# Mutating a minibinder against a Streptococcus hydrolase

The target was a hydrolase from Streptococcus.

Target sequence: MQFVFDIDGTICFDRFQIDARIKAILKDAANYGHQISFASARSYRDCIDVLGQELSQKTVIGLNGGLAYKAGELILEKPMNHRAFDLALYYCHRYQLPYFVDDDFNYAHHLEQFIPFIHSVDPLKLAKEVGVEDLKHPIKMVVFFGNHLDKIAEVSHHLAKLEQLDITFHDDESCLYLNPKEVTKSSTIQELFDHDFVAFGNDRNDIAMFQAAVYSVQVGDFADLSPFADTQVLLRQDYHQAVADKIHETFEKFRA

Starting binder: MDLDFDPEERKEFKKFLKDLLRKRLVYFKGKNGRPKPHILDEDGRLVEADNPEEALEEFLEEYL

Computed backbone of the complex, before any changes:
């Protein structure tokens, strides 16, 4: 069976490491006749440290479906339309908005101020910061509004008129996330795999993946995901062990 | 691309886009081994442009 795991909030709870018990059962998947893959909002470069040497060689879907790596090599990318990217850059110039842009591995940014977002980018320093004019295949962009919250409606409206982007506002960060239209974890899973899969996830970006999976396991209690989960793991005391046990139970359920 | 810009916004956007596209010009050795200007198309591919200024204007006219 093919298994697909979200990372943050599903198998990684501190953004930096996966508990040794969870890693151990994931590495044992082949003994059950299973293949494992990962699907994350992070770029692949930002998954390498968390996954470690062995697990980072599996299929890793990054940027919410915008890219995929296998055996450390790029196998799929879904760049945003360059016109939409250029319009986003125009608004960043016009309103002096900080931004961050990913391609398949490298990144560009114009962060005039220290923004906490940059601390989670490329922890192993494997990528290059490049000029924004040197990004040939931009995939995901984040635009930070800070004290310019009155500009969000105008900028999002004009970007949305192009019908080339999926636009998400993150209220807690006061930013827009710009992704290619109709590119999701689910759409990329279905492009990469022509067979059934089991999904583990925790959040809104996992809903479509759960709908496409033959079996879905929710980690935590996010209410909007729960209607699409076949089973659930609650994050109580010893939750690292509880997640490891649920993975083991699910591996036994689908044993080849 | 269907942008609802007023005339001043459209002018500012065109100026910004021209400046950005000029920064993206790359000189690549052609098949003859001589450096030739290349511009990104809408698919992100480098294409040879004998007259990059004219190509940028035509590109903008088709988009806006």
């Amino acid at each position: 069976m093919q298994f697909v795991f979200d990372i943050d909030g599903t198998i990684c709870f501190d953004r930096f490491q996966i508990d040794a018990r969870i890693k151990a059962i994931l590495k044992d998947a082949a003994n059950y006749g299973h293949q494992i893959s990962f699907a994350s909002a992070r770029s692949y470069r930002d998954c390498i440290d968390v996954l470690g040497q062995e697990l980072s060689q599996k299929t890793v879907i990054g940027l919410n479906g915008g890219l995929a790596y296998k055996a450390g090599e790029l196998i799929l990318e879904k760049p945003m339309n360059h016109r939409a990217f250029d319009l986003a850059l125009y608004y960043c110039h016009r309103y002096q908005l900080p931004y961050f842009v990913d391609d398949d591995f490298n990144y560009a940014h114009h962060l005039e101020q220290f923004i906490p977002f940059i601390h989670s980018v490329d922890p192993l320093k494997l990528a290059k910061e490049v000029g924004v004019e040197d990004l040939k295949h931009p995939i995901k962009m984040v635009v930070f509004f800070g004290n310019h919250l009155d500009k969000i409606a105008e900028v999002s409206h004009h970007l949305a008129k192009l019908e080339q982007l999926d636009i998400t506002f993150h209220d807690d960060e006061s930013c827009l996330y710009l992704n290619p239209k109709e590119v999701t974890k689910s759409s990329t899973i279905q492009e990469l795999f022509d067979h059934d899969f089991v999904a583990f996830g925790n959040d809104r970006n996992d809903i479509a993946m759960f709908q496409a999976a033959v079996y879905s396991v929710q980690v935590g209690d996010f209410a909007d995901l729960s209607p699409f989960a076949d089973t659930q793991v609650l994050l109580r005391q010893d939750y690292h062990q509880a997640v490891a046990d649920k993975i083991h139970e699910t591996f036994e359920k689908f044993r080849a | 691309m269907d942008l609802d810009f007023d005339p001043e916004e459209r002018k500012e956007f065109k100026k910004f886009l021209k400046d950005l596209l000029r920064k993206r010009l790359v000189y690549f050795k052609g098949k003859n081994g001589r450096p030739k200007p290349h511009i990104l198309d809408e698919d992100g591919r480098l294409v040879e442009a004998d007259n990059p200024e004219e190509a940028l204007e035509e590109f903008l006219e088709e988009y806006l």

All structures and binding effects described here were computed, not measured.

## Round 1: F13→Y and L46→Y

When introduced into the binder, F13→Y and L46→Y improved predicted binding, and both were kept. In the binder's first helix, Y13 lay against target L87 and Y90, as phenylalanine had. Strand position 46 still only grazed target K136. Elsewhere, binder L40 met target H82, and the backbone of binder Y63 hydrogen-bonded to target R83. Neither mutation could be credited alone.

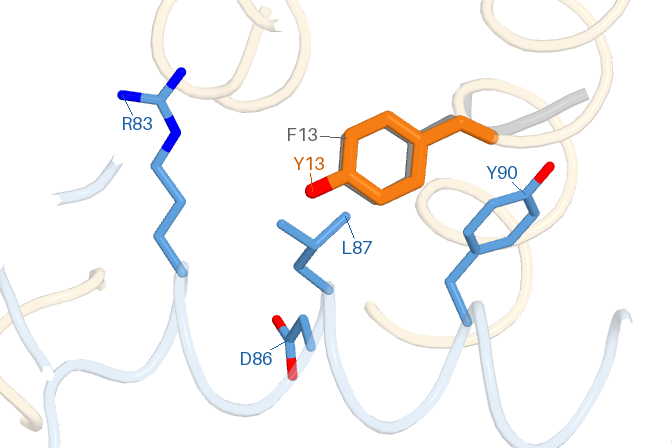
F13→Y near target R83, D86, L87 and Y90, with the old side chain gray, the new one orange and target residues blue. Throughout, dashed lines are the polar contacts of just the one model drawn; some don't hold up in repeat predictions, and the text doesn't count them.

## Round 2: L20→A and Y63→L

The L20→A, Y63→L variant was predicted to bind far less tightly than the best design so far. Binder L20, in the first helix, had rested against target D86, while Y63, in the second, had touched target R83 and hydrogen-bonded to D86. The variant had no reliable modelled placement. Shrinking both side chains may have removed too much support around D86.

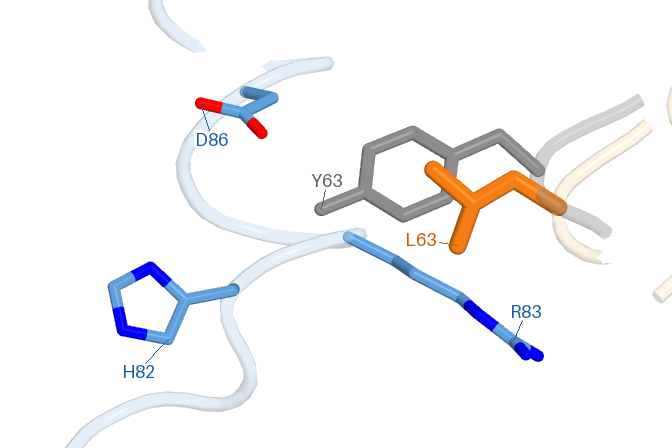
Y63→L with target H82, R83 and D86.

## Round 3: Y63→M

With Y63→M, the binder appeared to bind about as tightly in the model, and Y63 stayed. Methionine preserved the packing and backbone hydrogen bond with target R83 but lost the contacts with D86. The tyrosine hydroxyl therefore seemed dispensable.

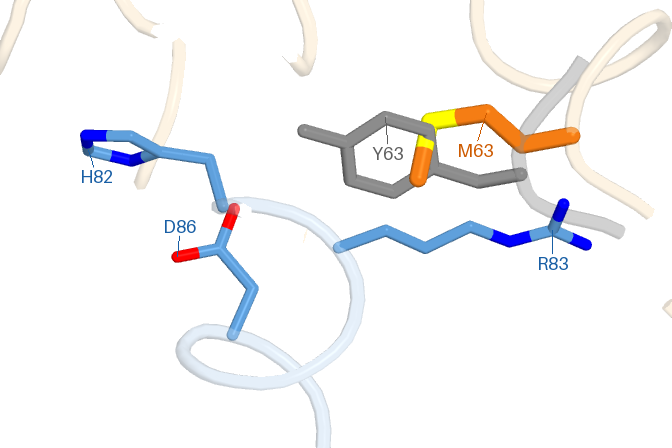
Y63→M beside target H82, R83 and D86.

## Round 4: Y13→F and L20→E

Introducing Y13→F and L20→E severely impaired predicted binding, leaving no trustworthy bound structure. The first mutation restored the original ring facing target L87 and Y90. The second put a carboxylate where leucine had met target D86, making charge repulsion a plausible, though unisolated, cause.

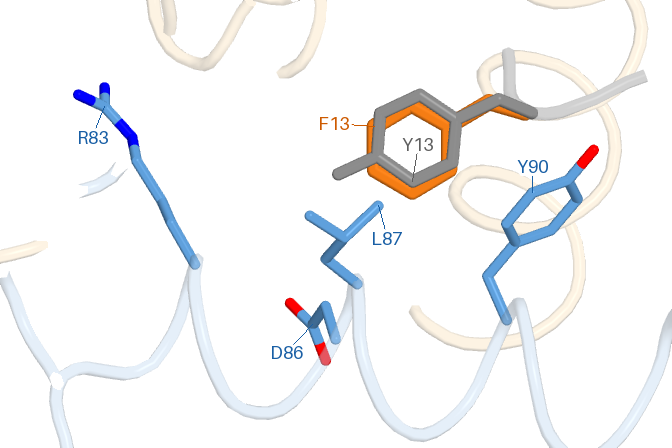
Y13→F near target D86, L87 and Y90.

## Round 5: R24→E

The R24→E variant was predicted to bind much less tightly than the best design so far. Binder R24, in the first helix, had formed a salt bridge with target D86. With glutamate there, the binder could not be placed reliably. This single mutation suggested that D86 favored a positive partner and tolerated a negative one poorly.

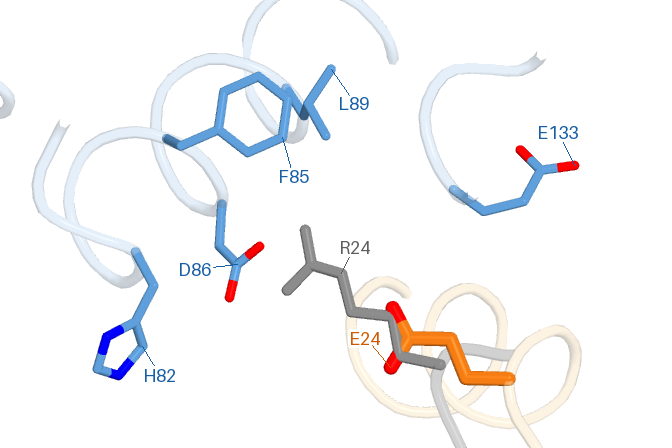
R24→E with target H82, D86 and L89.

## Round 6: Y13→F and L20→I

With Y13→F and L20→I, the binder appeared to bind less tightly in the model. Binder F13 retained the contacts with target L87 and Y90, but I20 only brushed D86 and L89. Binder E42 gained a salt bridge to target R83, while binder Y63 lost its backbone bond there. Isoleucine, branched close to the backbone, may have fitted less well than leucine, although the reversion at 13 could also have contributed.

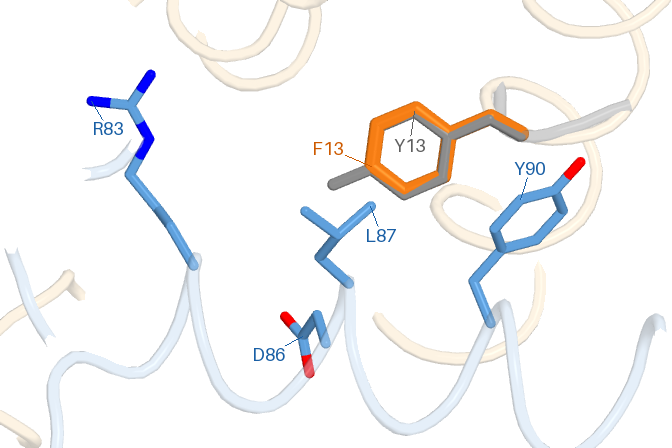
Y13→F beside target R83, L87 and Y90.

## Round 7: F28→L, P35→I and L64→A

Together, F28→L, P35→I and L64→A improved predicted binding, and all were carried forward. Binder strand positions 28 and 35 had no lasting target contact before or after, and alanine at the C-terminus gave up a faint one with target R83. Binder F5 newly reached target Y90. The contacts explained little, and the benefit may have come through the binder's own fold.

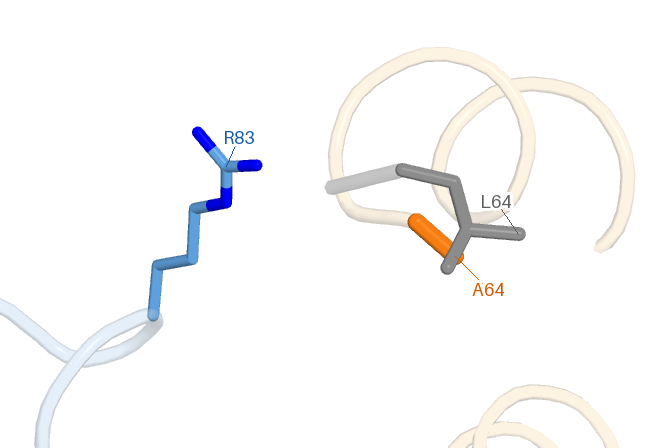
L64→A near target R83.

## Round 8: E9→A and G44→R

The E9→A, G44→R variant was predicted to bind about as tightly as the best design so far and was not kept. Alanine in the binder's first helix removed a salt bridge to target R94, but also an unfavorable approach to target E154. On a strand, arginine turned glycine's marginal contacts into hydrogen bonds with target H82 and the K136 backbone, plus packing against K136 and H137. Binder E42 lost its bonds to target N81 and H82. Gains and losses may have cancelled.

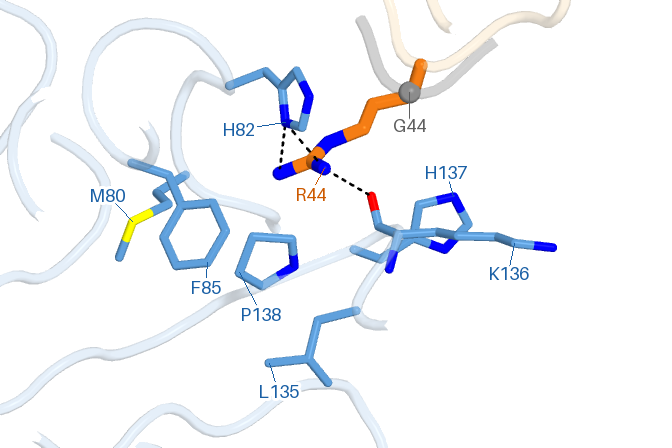
G44→R among target H82, K136 and H137.

## Round 9: E42→Y

With E42→Y, the binder appeared to bind more tightly in the model, and the mutation was kept. In this binder loop, glutamate had hydrogen-bonded to target N81 and made a backbone-to-backbone bond with H82. Tyrosine instead lay across target H82, R83 and D86 and hydrogen-bonded to D86. Binder R24 also gained a bond to H82. A broad ring bearing a hydrogen-bond donor seemed well suited to this polar patch.

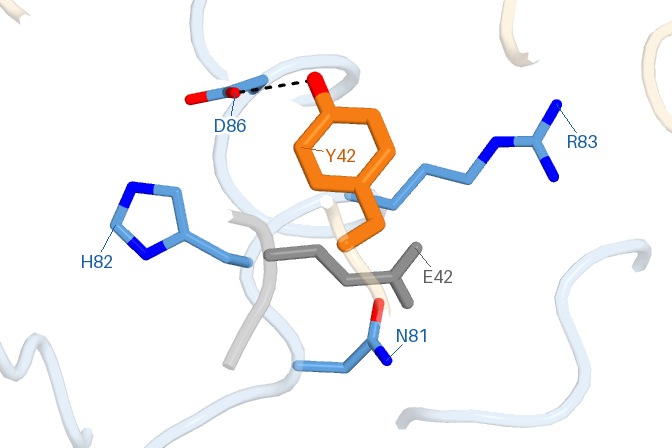
E42→Y with target N81, H82, R83 and D86.

## Round 10: L20→M

On its own, L20→M had little effect on predicted binding, so leucine stayed. Methionine maintained the contact with target D86 and also reached L89. A flexible nonpolar side chain was apparently acceptable here, but the extra reach brought no clear benefit.

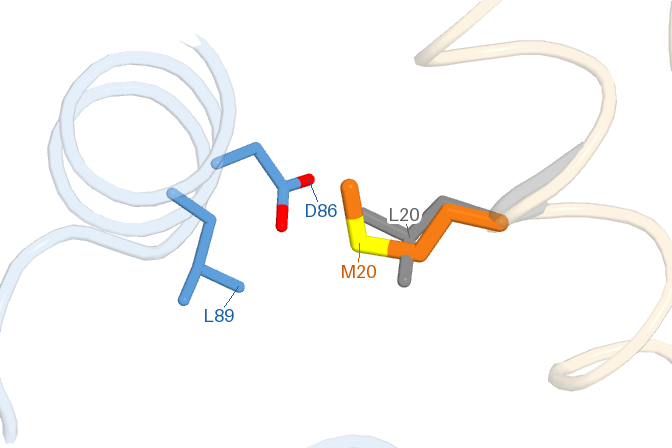
L20→M beside target D86 and L89.

## Round 11: Y13→F and Y42→E

The Y13→F, Y42→E variant was predicted to bind far less tightly than the best design so far. Binder F13 still met target L87 and Y90. E42 formed a salt bridge with target R83 and a backbone bond with H82, but lost tyrosine's contacts with D86. Binder R24 also lost its bond to H82. Given round 9, the change at 42 probably accounted for at least part of the drop.

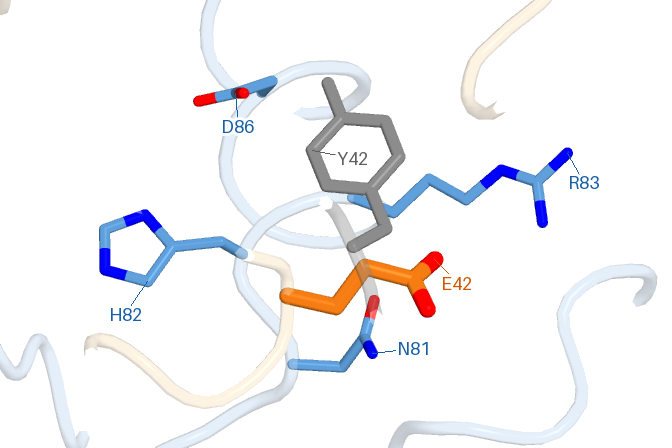
Y42→E near target H82, R83 and D86.

## Round 12: F16→H and L20→R

With F16→H and L20→R, the binder appeared to bind less tightly in the model. In the first helix, F16 had nestled against target L89, Y90 and H93. Histidine lost H93 but hydrogen-bonded to the backbone of target D86 and Y90. Binder R20 added a salt bridge to D86 and touched L89. The new polar bonds may not have repaid the cost of shedding water and losing hydrophobic surface.

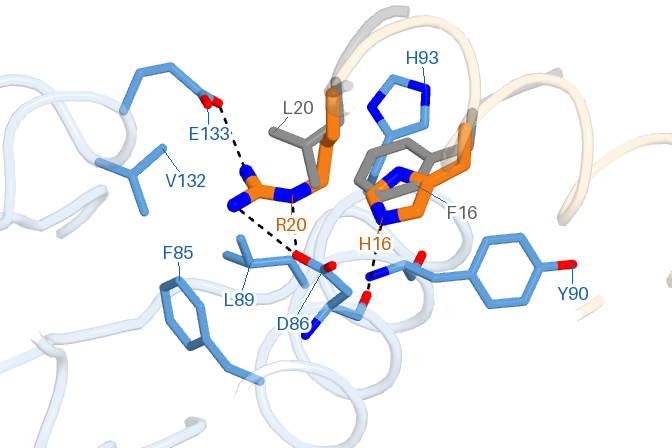
F16→H and L20→R with target D86, L89, Y90 and H93.

## Round 13: D2→E, Y13→W and Y42→F

Introducing D2→E, Y13→W and Y42→F impaired predicted binding. Binder loop position 2 remained at the fringe of target K161, and the larger W13 added D86 to its contacts with target L87 and Y90. F42, lacking a hydroxyl, left target R83 and D86 for H137 and P138 while staying against H82. Binder F5 lost target Y90, and binder L17 lost D86. Either the missing hydroxyl or tryptophan's bulk could have shifted the fit.

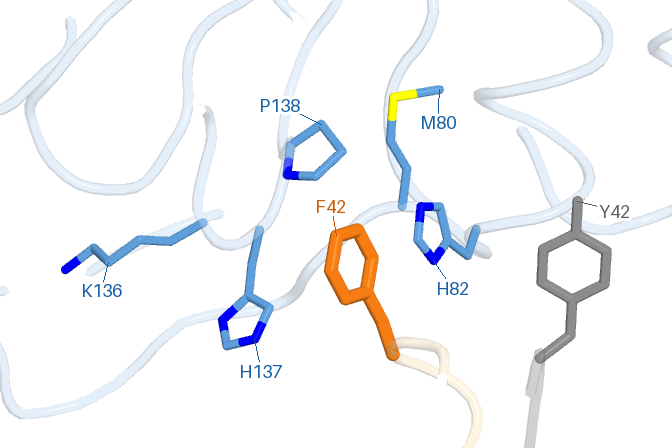
Y42→F near target H82, H137 and P138, with the old binder laid onto the new pose.

## Round 14: L60→V

The L60→V variant was predicted to bind more tightly than the best design so far and replaced it. Neither side chain at this position in the second helix made lasting contact with the target. Nearby, binder Y63 regained packing against target R83, lost in round 9. The effect was presumably indirect, perhaps through how the helix settled.

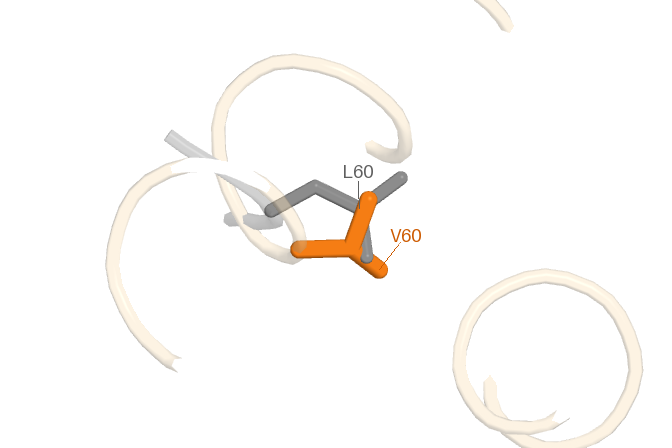
L60→V, with no target residue close enough to be drawn.

## Round 15: F5→L and E62→M

With F5→L and E62→M, the binder appeared to bind just as tightly in the model, and neither was kept. In the N-terminal loop, L5 held on to target H158 but lost Y90, which binder E9 now touched. Binder D4 gained hydrogen bonds to target H157 and H158, possibly compensating. Position 62, in the second helix, stayed clear of the target.

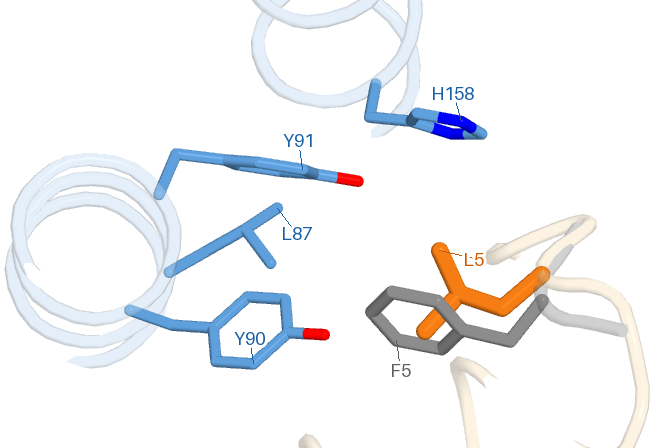
F5→L among target L87, Y90, Y91 and H158.

## Round 16: K18→R

When introduced into the binder, K18→R left predicted binding essentially unchanged, and lysine stayed. The swap conserved charge at a first-helix position where neither residue steadily touched the target.

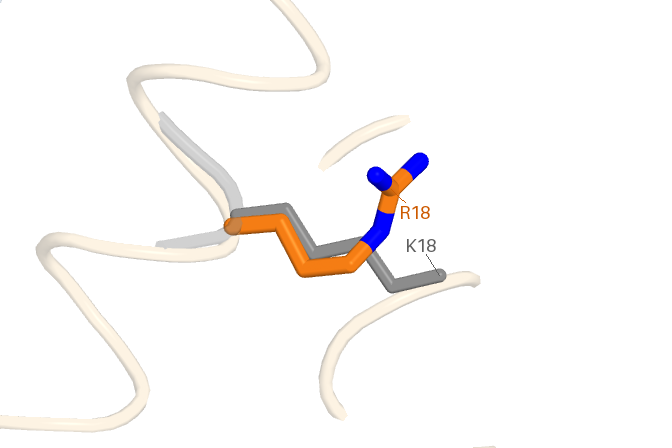
K18→R, with no target residue near enough to be shown.

## Round 17: D2→K, L21→Y and Y42→E

The D2→K, L21→Y, Y42→E variant was predicted to bind much less tightly than the best design so far. Binder K2 lost a faint contact with target K161. In the first helix, where L21 had only skimmed target D86, tyrosine pressed against it and hydrogen-bonded to it and H82. Binder E42 traded the ring's contacts for a salt bridge to target R83. As in round 11, losing Y42 was a likely contributor, although it was not isolated.

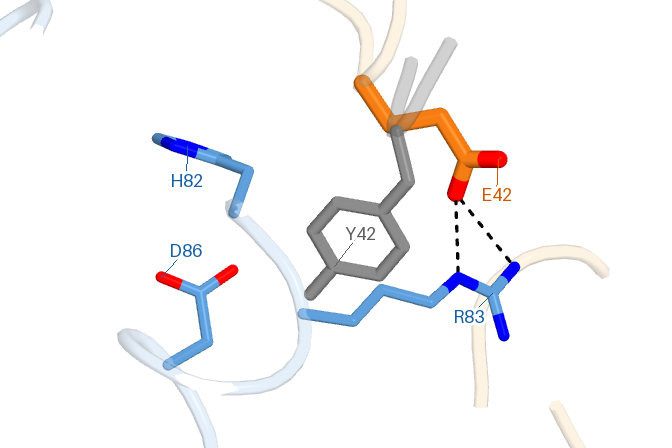
Y42→E beside target H82, R83 and D86.

## The final design

The best design overall came from round 14 and carried F13→Y, F28→L, P35→I, E42→Y, L46→Y, L60→V and L64→A. It was predicted to bind far better than the start, with a confidently modelled interface.

Final binder: MDLDFDPEERKEYKKFLKDLLRKRLVYLKGKNGRIKPHILDYDGRYVEADNPEEALEEFVEEYA

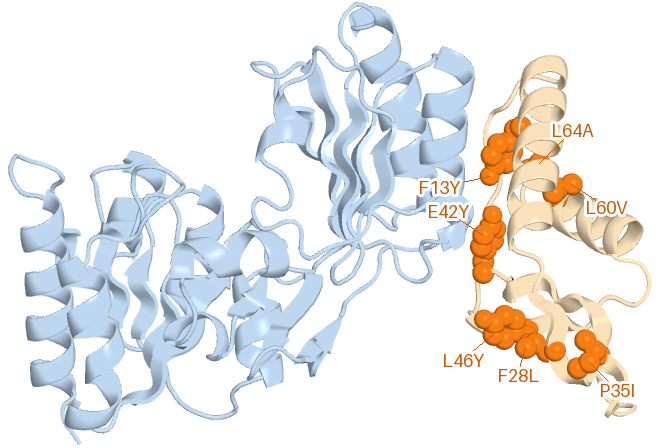
The whole final complex, with the target pale blue, the binder pale orange and side chains that differ from the start as orange spheres.

## What this target wants from a binder

The predictions favored surrounding target D86 with a positive side chain at binder position 24, tyrosine at 42, and leucine or methionine at 20. Against target L87, L89, Y90 and H93, the best design used the aromatic rings of binder Y13 and F16, although their separate contributions were not isolated. Either tyrosine or methionine at binder 63 served against target R83.

At the edges, binder D4 and E12 formed salt bridges with target K161 and R94, while binder M1, L3 and F5 supplied nonpolar cover for target L162, L87, Y90 and H158. Positions away from the interface also mattered, as valine at binder 60 showed.

The predictions argued most strongly against acidic binder residues near target D86: directly at 24 and 42, and in a combined mutation at 20. Variants that shrank binder 20 and 63 together, or made 16 and 20 polar together, also fared worse. Extra hydrogen bonds and salt bridges did not by themselves signal better predicted binding.